The target is a SecDF P1 head subdomain domain-containing protein from an unclassified Curtobacterium.

Target sequence: MKGPRFTRLAAAAGLVAVLTGCATQAPPADGPAMKSLQLRAVVSEVEEACTAPPVTTDVAASACDQDGATTYRLAKSLGSITPTSAHLSDGEGAGGSIVLQLDRTDSDVLASATRETIDERMAILLDGRVISAPQVMEPLTGGEVTLAFGSSAEAREVDDRLRATTSEDSR

Starting nanobody, numbered sequentially along the chain: QVQLVESGGGLVQPGGRLRLSCAASGFPFSGTLMQWYRQSPGTERELVAAIFSPDIPPDYGDSVKGRFTISRDNAKTTVYLEMNSLKPEDTATYYCSAIPYLQQYWGRGTQVTVSS

Predicted complex (target, then binder):
């Protein structure tokens, strides 16, 4: 009749597991991970047919835009960001933008990169190609990035590629 | 600083016309995606139309295709929305939007009310 008090420890472990389960009950994008976007200062650009390979390193490089009509010369990587979610604007064939959400770590990467490129253009790379190269006027600290495209078709293609990491059967 | 000022909203009967204007300042206008959104009470904002440059065809939401026309005047840094054949379901606050620097900026909106 000594020591009937060890049953309380099992209940505490169960509550921790339940709280963990409840915290994950509504993940907006718990399935596939999204691709990373690399950030680089633009050194120069030329509207000419581009033959550069996709960028795979962090050192200064040349890169093509999406359709290969512009060649960018890029400084070394300023870092990479991986969106936690992406939202194509309305999606009824009248798209032109993608809203990306970032966690705190990647928000800090973006803030640092945009701070270094004030009054310059910052290229954003997907799969080693430039998808956007806007001028930076102020540091971006809000944890949200909106990519603008000249057409809904271009925005939709980038959105599809950003999600393509769900295809883990490619080796 | 980015500023977007909408005007031209009002009360109009079904089948009527309105022209909205958005005066923009504080960013490089001619290379910036410009958009019109609308929002009715209790709904999310929806994209109405988008224009990047004069030589790229604009995009439209399905509910306004063939009735609305977006255009821009780079010299006046102004975006327009010509709204024809207006319906009661077009009643909303219309917002001008711009994406110059990886962030979406919004005007204060202009009210359009289509009612008999």
């Amino acid at each position: 009749m000594k020591g009937p008090r060890f049953t309380r420890l099992a209940a505490a472990a169960g509550l921790v597991a339940v709280l963990t389960g409840c915290a994950t009950q509504a993940p907006p994008a718990d399935g596939p991970a999204m691709k990373s976007l690399q950030l680089r200062a633009v050194v120069s650009e030329v509207e000419e047919a581009c033959t550069a390979p996709p960028v795979t390193t962090d050192v200064a490089a040349s890169a093509c835009d999406q359709d290969g009509a512009t060649t960018y010369r890029l400084a070394k990587s300023l870092g990479s960001i991986t969106p936690t979610s992406a939202h194509l604007s309305d999606g009824e064939g009248a798209g032109g933008s993608i809203v990306l959400q970032l966690d705190r770590t990647d928000s800090d990467v973006l803030a640092s990169a945009t701070r270094e490129t004030i009054d310059e253009r910052m290229a954003i790379l997907l799969d080693g190609r430039v998808i956007s190269a806007p001028q930076v006027m102020e540091p971006l600290t809000g944890g949200e990035v909106t990519l603008a495209f000249g057409s809904s078709a271009e925005a939709r293609e980038v959105d599809d590629r950003l999600r393509a990491t769900t295809s883990e059967d490619s080796r | 600083q980015v500023q977007l000022v909408e005007s031209g909203g009002g009360l109009v009967q079904p089948g009527g016309r309105l022209r909205l204007s958005c005066a923009a300042s504080g960013f490089p206008f001619s290379g910036t995606l410009m958009q019109w959104y609308r929002q009715s009470p209790g709904t999310e904002r929806e994209l109405v139309a988008a224009i990047f440059s004069p030589d790229i065809p604009p995009d439209y939401g399905d509910s306004v295709k063939g009735r609305f026309t977006i255009s821009r005047d780079n010299a006046k840094t102004t975006v327009y929305l010509e709204m024809n054949s207006l319906k009661p379901e077009d009643t909303a606050t219309y917002y001008c939007s711009a994406i110059p620097y990886l962030q979406q900026y919004w005007g204060r909106g202009t009210q359009v009310t289509v009612s008999s």

All structures and binding outcomes here are computed, and none has been measured.

## Design 1

Problem: If Tyr101→Phe + Gln103→Arg were made in CDR3, would predicted binding suffer?

Solution: No, it would improve, and this becomes the working design. Tyr101 rests against target Met137, whereas Phe101, lacking the hydroxyl, also reaches a largely nonpolar patch of Thr114, Pro134, Gln135, Val136 and Leu140. Position 103 trades contact with target Leu140 for a salt bridge to Glu138. Either change could explain the gain.

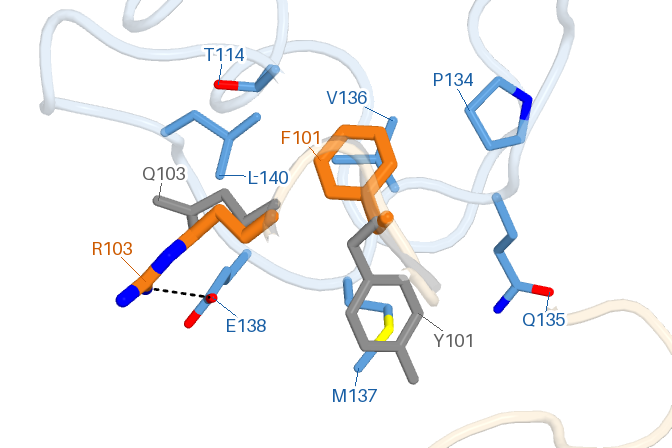
Tyr101→Phe + Gln103→Arg near target Pro134, Met137 and Glu138, with old side chains gray, new ones orange and target residues blue. Here and below, any dashes link polar atoms that lie close in one sampled model; the description keeps to bonds found in a majority of the models.

## Design 2

Problem: Is the Leu33→Val + Phe101→Lys variant expected to bind worse?

Solution: Yes, far worse, and it cannot be placed reliably on the target. Valine shortens a CDR1 side chain that touches target Gly96 and Ala148, while lysine brings charge to Phe101's nonpolar patch. Both could be costly.

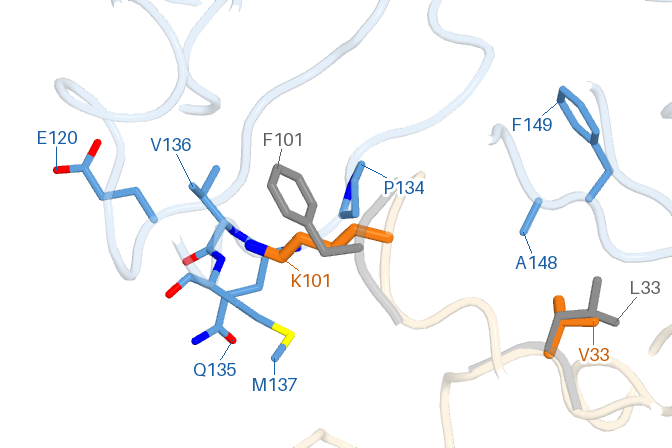
Leu33→Val + Phe101→Lys laid onto the working design's pose, near target Val136, Met137 and Ala148.

## Design 3

Problem: Does Gly26→Trp + Phe52→Thr improve predicted binding?

Solution: It appears not; little changes, and the working design stays. Position 26 in CDR1 only grazes target Met137 with either residue. In CDR2, Thr52 gives up Phe52's contact with target Phe149 but hydrogen-bonds to the Gly150 backbone. Binder Asp59 loses its hydrogen bonds to target Ser152, so gains and losses may cancel.

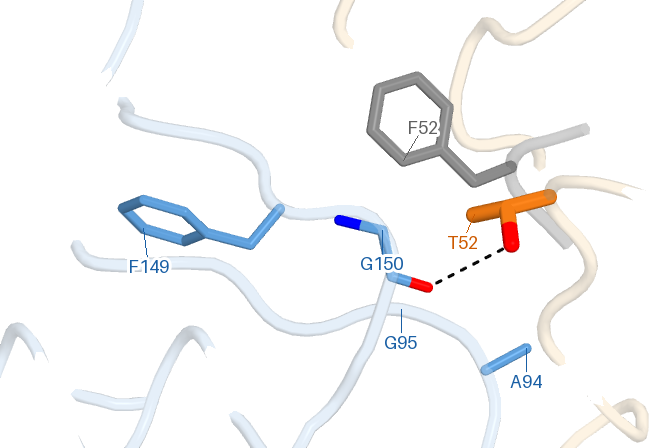
Phe52→Thr near target Phe149 and Gly150.

## Design 4

Problem: If Phe52→His + Phe101→Leu were made, would modelled binding suffer?

Solution: Yes, severely, with no dependable binding position. Histidine puts a more polar ring beside target Phe149 and Gly150. Leucine stays hydrophobic but may fill the patch around target Pro134 less well than a flat ring.

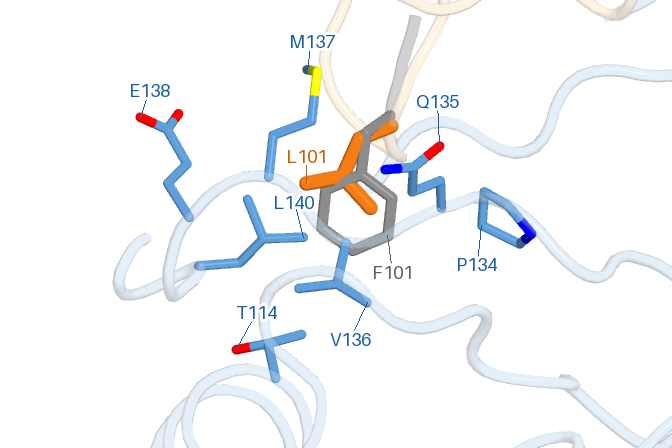
Phe101→Leu near target Pro134, Val136 and Met137.

## Design 5

Problem: Is the Ile99→His + Phe101→Ser variant predicted to bind worse?

Solution: Yes, worse. In CDR3, His99 keeps Ile99's contact with target Ala148 but loses Thr146. Ser101 touches target Met137 and hydrogen-bonds to the Gln135 backbone, leaving the rest of the patch. The binder moves and sheds other contacts, suggesting that the new bond cannot replace the lost nonpolar packing.

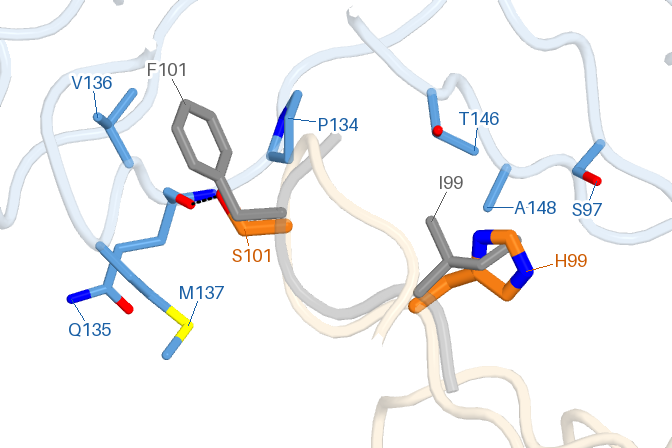
Ile99→His + Phe101→Ser near target Gln135, Met137, Thr146 and Ala148.

## Design 6

Problem: Is this binder improved by Leu102→Pro + Tyr105→Arg in CDR3?

Solution: It appears so; predicted binding improves, and both mutations join the working design. Pro102 keeps the backbone hydrogen bond to target Thr146 and lies against Glu138 and Leu140, releasing Ile124, Pro134 and Val145. Binder Phe101 now reaches target Ile124 and Val145, and swaps its packing against Met137 for a backbone hydrogen bond. Arg105 turns a hydrogen bond with target Glu138 into a salt bridge. Proline may make room for the ring, though the added charge could matter as much.

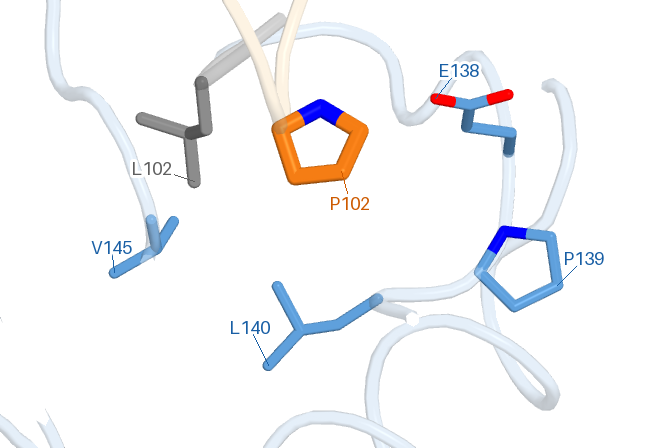
Leu102→Pro near target Glu138, Leu140 and Val145, with the old binder laid onto the new pose.

## Design 7

Problem: If Asp55→Gly + Ile56→Gly were made in CDR2, would predicted binding suffer?

Solution: No, it would improve greatly, and this becomes the working design. Asp55 has no lasting contact, and Gly55 merely brushes target Gly150. Ile56 leans on target Ala94 and Gly150, whereas Gly56 bonds to Gly150 backbone to backbone. Binder Gln35 gains a hydrogen bond to the target Gly95 backbone, and binder Leu47 and Phe52 gain target Asp90 and Gly96, respectively. Removing side chains probably lets CDR2 settle closer to these glycine-rich target loops.

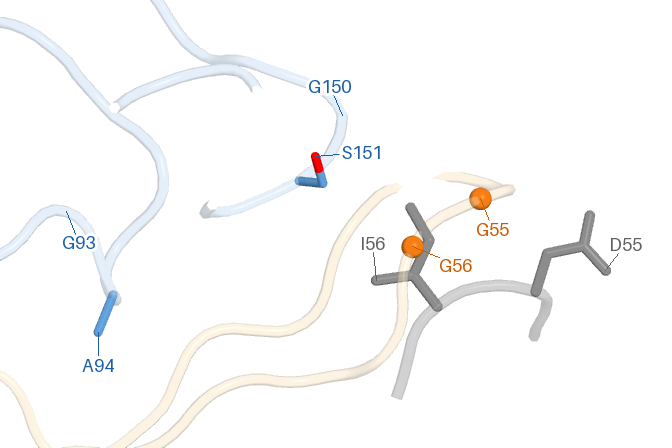
Asp55→Gly + Ile56→Gly near target Ala94, Gly150 and Ser151.

## Design 8

Problem: Is the Phe27→Leu + Pro28→Val variant expected to bind worse?

Solution: No, about equally, and the working design stays. Position 27 skims target Met137 either way, while position 28 exchanges contact with Met137 for a glancing one with Gln135. Binder Gln35 and Gln104 pick up target Ser97 and Thr146, respectively, without evident benefit. This part of CDR1 seems peripheral.

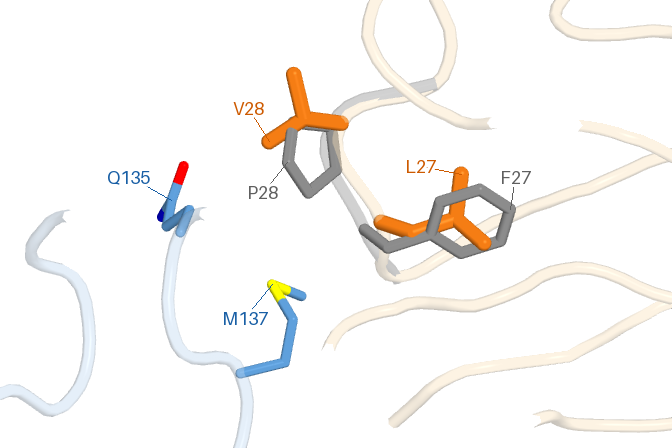
Phe27→Leu + Pro28→Val near target Gln135 and Met137.

## Design 9

Problem: Does Leu33→Ile + Pro102→Ala improve modelled binding?

Solution: It appears not; binding is far worse, and no trustworthy complex emerges. Isoleucine moves a branch toward the backbone, which may spoil the fit against target Gly96 and Ala148. Alanine removes the ring beside target Glu138 and Leu140 and may loosen CDR3.

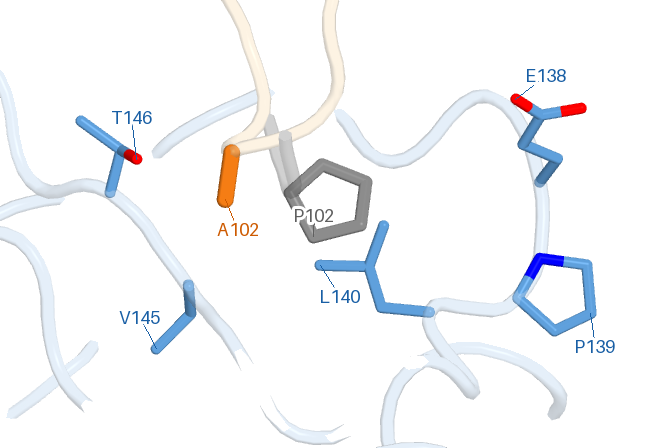
Pro102→Ala near target Glu138, Leu140 and Thr146.

## Design 10

Problem: If Phe52→Lys + Ile99→Val were made, would predicted binding suffer?

Solution: Yes, greatly. Phe52 now spans target Gly95, Gly96 and Gly150 through Ser152, but Lys52 only skims Ala148 through Gly150, and the binder shifts. Val99 retains target Thr146 and Ala148, so the lost ring is the likelier cause.

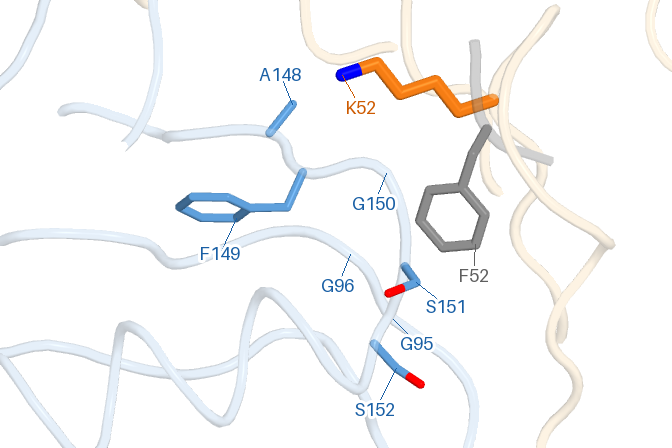
Phe52→Lys near target Gly95, Gly96, Gly150 and Ser152.

## Design 11

Problem: Is the Phe101→Leu + Gln104→Asn variant predicted to bind worse?

Solution: Yes, far worse, with its placement uncertain. Phe101 by now occupies a pocket lined by target Thr114, Met122, Ile124, Pro134, Val136, Val145 and Leu147. Gln104 hardly reaches target Thr146, so suspicion falls on leucine underfilling the pocket.

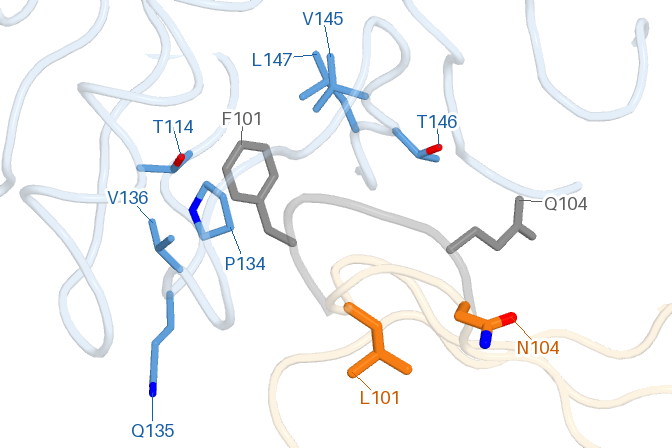
Phe101→Leu + Gln104→Asn laid onto the working design's pose, near target Pro134, Val145 and Thr146.

## Design 12

Problem: Is this binder improved by Phe101→Trp + Arg103→Tyr?

Solution: It appears not; predicted binding worsens sharply. Trp101 stays in the pocket, gaining target Leu110 and a hydrogen bond to the Thr146 backbone but losing Ile124 and Leu147. Tyr103 hydrogen-bonds to target Thr141 but forfeits the Glu138 salt bridge. The binder moves, and its Phe52 loses target Gly96, Ser151 and Ser152. Excess bulk, lost charge or both may be responsible.

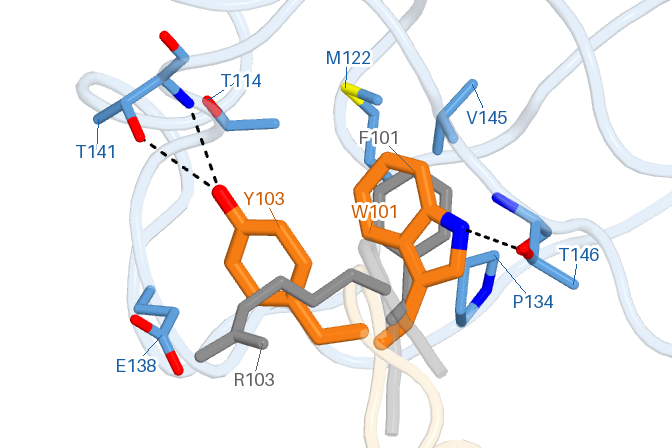
Phe101→Trp + Arg103→Tyr near target Met122, Glu138, Thr141 and Thr146.

## Design 13

Problem: If Phe52→Lys + Phe101→Tyr were made, would modelled binding suffer?

Solution: Yes, severely, and no reliable arrangement is found. Lysine again removes the ring against target Gly95 and Gly96. Tyrosine restores the starting residue, whose hydroxyl may suit the nonpolar pocket poorly, but its share of the loss is unknown.

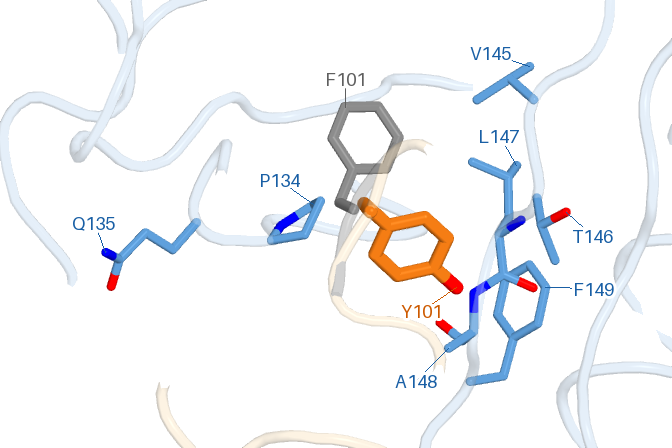
Phe101→Tyr laid onto the working design's pose, near target Pro134, Val145 and Leu147.

## Design 14

Problem: Is the Phe27→Leu + Gln35→Phe variant expected to bind worse?

Solution: Yes, far worse. Leu27, tolerated in Design 8, still just grazes target Met137, which points to position 35 in CDR1. Phe35 cannot replace glutamine's hydrogen bond to the target Gly95 backbone. Binder Leu47 and Ala50 also lose target Gly95, and binder Phe52 loses Gly96, as though the ring pushes that loop away.

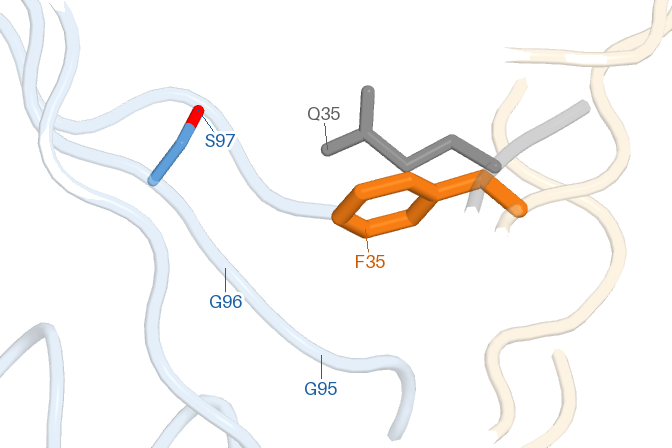
Gln35→Phe near target Gly95, Gly96 and Ser97.

## Design 15

Problem: Does Ala50→Tyr + Gln104→His improve predicted binding?

Solution: It appears not; binding is much worse, and the complex is poorly defined. Ala50 in CDR2 sits directly against target Gly95, where tyrosine probably has no room. Gln104 has only a faint contact with target Thr146, making its replacement the less likely cause.

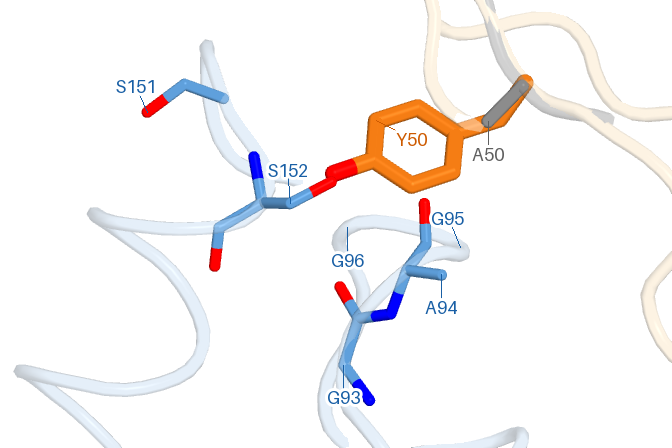
Ala50→Tyr laid onto the working design's pose, near target Ala94, Gly95 and Gly96.

## Design 16

Problem: If Leu33→Lys + Gln35→Asn were made, would predicted binding suffer?

Solution: Yes, greatly. Lys33 keeps target Gly96 but loses Ala148. Asn35 has no lasting contact, apparently too short to reach the target Gly95 backbone. Binder Leu47, Ala50 and Phe52 also lose contacts along that target loop.

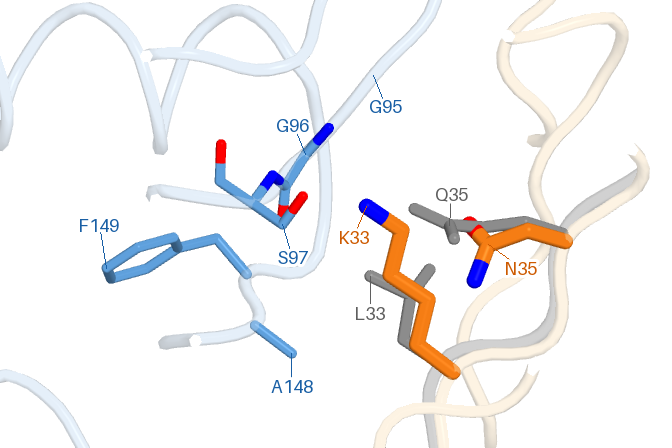
Leu33→Lys + Gln35→Asn near target Gly95, Gly96 and Ala148.

## Design 17

Problem: Is the Ala50→Thr + Pro102→Tyr variant predicted to bind worse?

Solution: Yes, far worse. Thr50 trades contact with target Gly95 for a hydrogen bond to the Ala94 backbone. Tyr102 reaches target Ile124, Pro134, Val145 and Leu147 and hydrogen-bonds to the Met122 and Ser132 backbones. However, the binder shifts, and its Leu33, Gln35 and Leu47 lose target Gly96, Gly95 and Asp90, respectively. Tyrosine may compete for Phe101's pocket, or threonine may crowd the target loop.

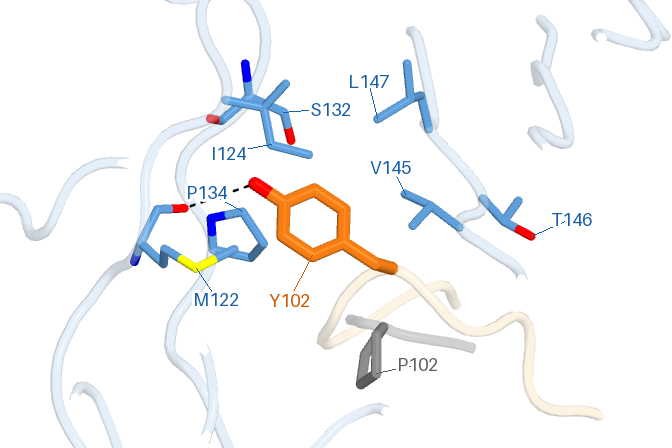
Pro102→Tyr near target Met122, Ile124, Ser132 and Val145.

## Design 18

Problem: Is this binder improved by Phe52→Trp + Phe101→Asn?

Solution: It appears not; predicted binding falls steeply, with no credible placement. Tryptophan may be too large between target Gly96 and Gly150, while asparagine offers a small polar group to a hydrophobic pocket.

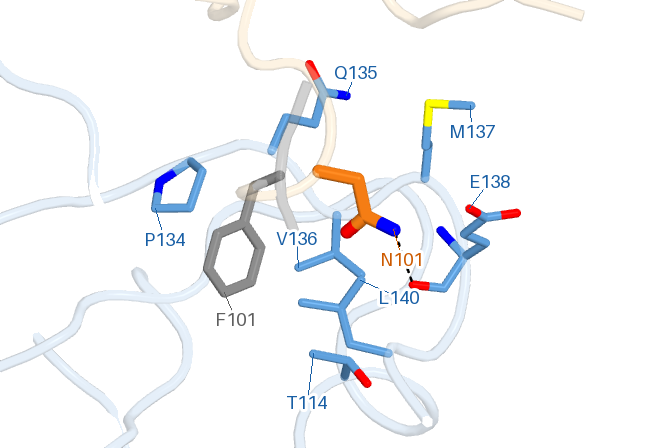
Phe101→Asn near target Thr114, Pro134 and Val136.

## What the predictions favor

Design 7 is the best overall, predicted to bind far better than the starting nanobody, with a confidently modelled interface. It carries Asp55→Gly + Ile56→Gly + Tyr101→Phe + Leu102→Pro + Gln103→Arg + Tyr105→Arg.

Final sequence: QVQLVESGGGLVQPGGRLRLSCAASGFPFSGTLMQWYRQSPGTERELVAAIFSPGGPPDYGDSVKGRFTISRDNAKTTVYLEMNSLKPEDTATYYCSAIPFPRQRWGRGTQVTVSS

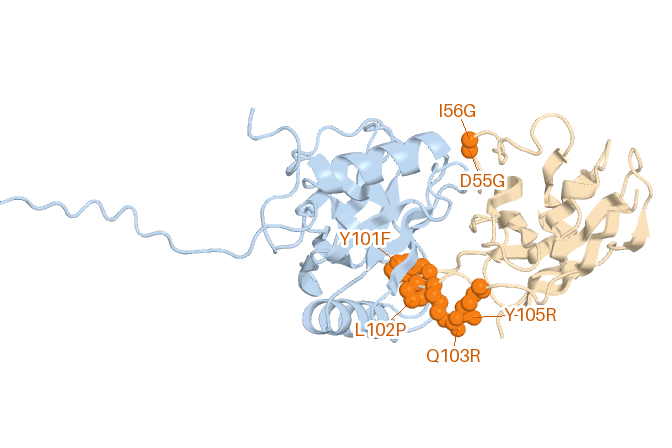
The final complex, with the target pale blue, the binder pale orange and side chains that differ from the start as orange spheres.

Mutations come in pairs throughout, so preferences at single positions are inferences. In CDR3, the predictions favor Phe101 in the target's hydrophobic pocket around Ile124, Val136 and Val145. Compact Pro102 beside it preserves the backbone bond to target Thr146, Arg103 and Arg105 pair with target Glu138, and nonpolar Ile99 covers target Ala148.

Against the target's glycine-rich loops, they favor a close fit: glycines at binder positions 55 and 56, small Ala50, hydrophobic Leu33 and Leu47, and Gln35 long enough to bond to target Gly95. Phe52 suits this surface, although threonine is tolerated in an earlier design. Binder Asp59 adds a hydrogen bond to target Ser152 and a salt bridge to Arg156. Binder positions 26 to 28 appear permissive.

The predictions argue against replacing Phe101, adding bulk at binder positions 35, 50 or 102, placing lysine at 33 or 52, and gaining local contacts at the cost of the fit around target Gly95.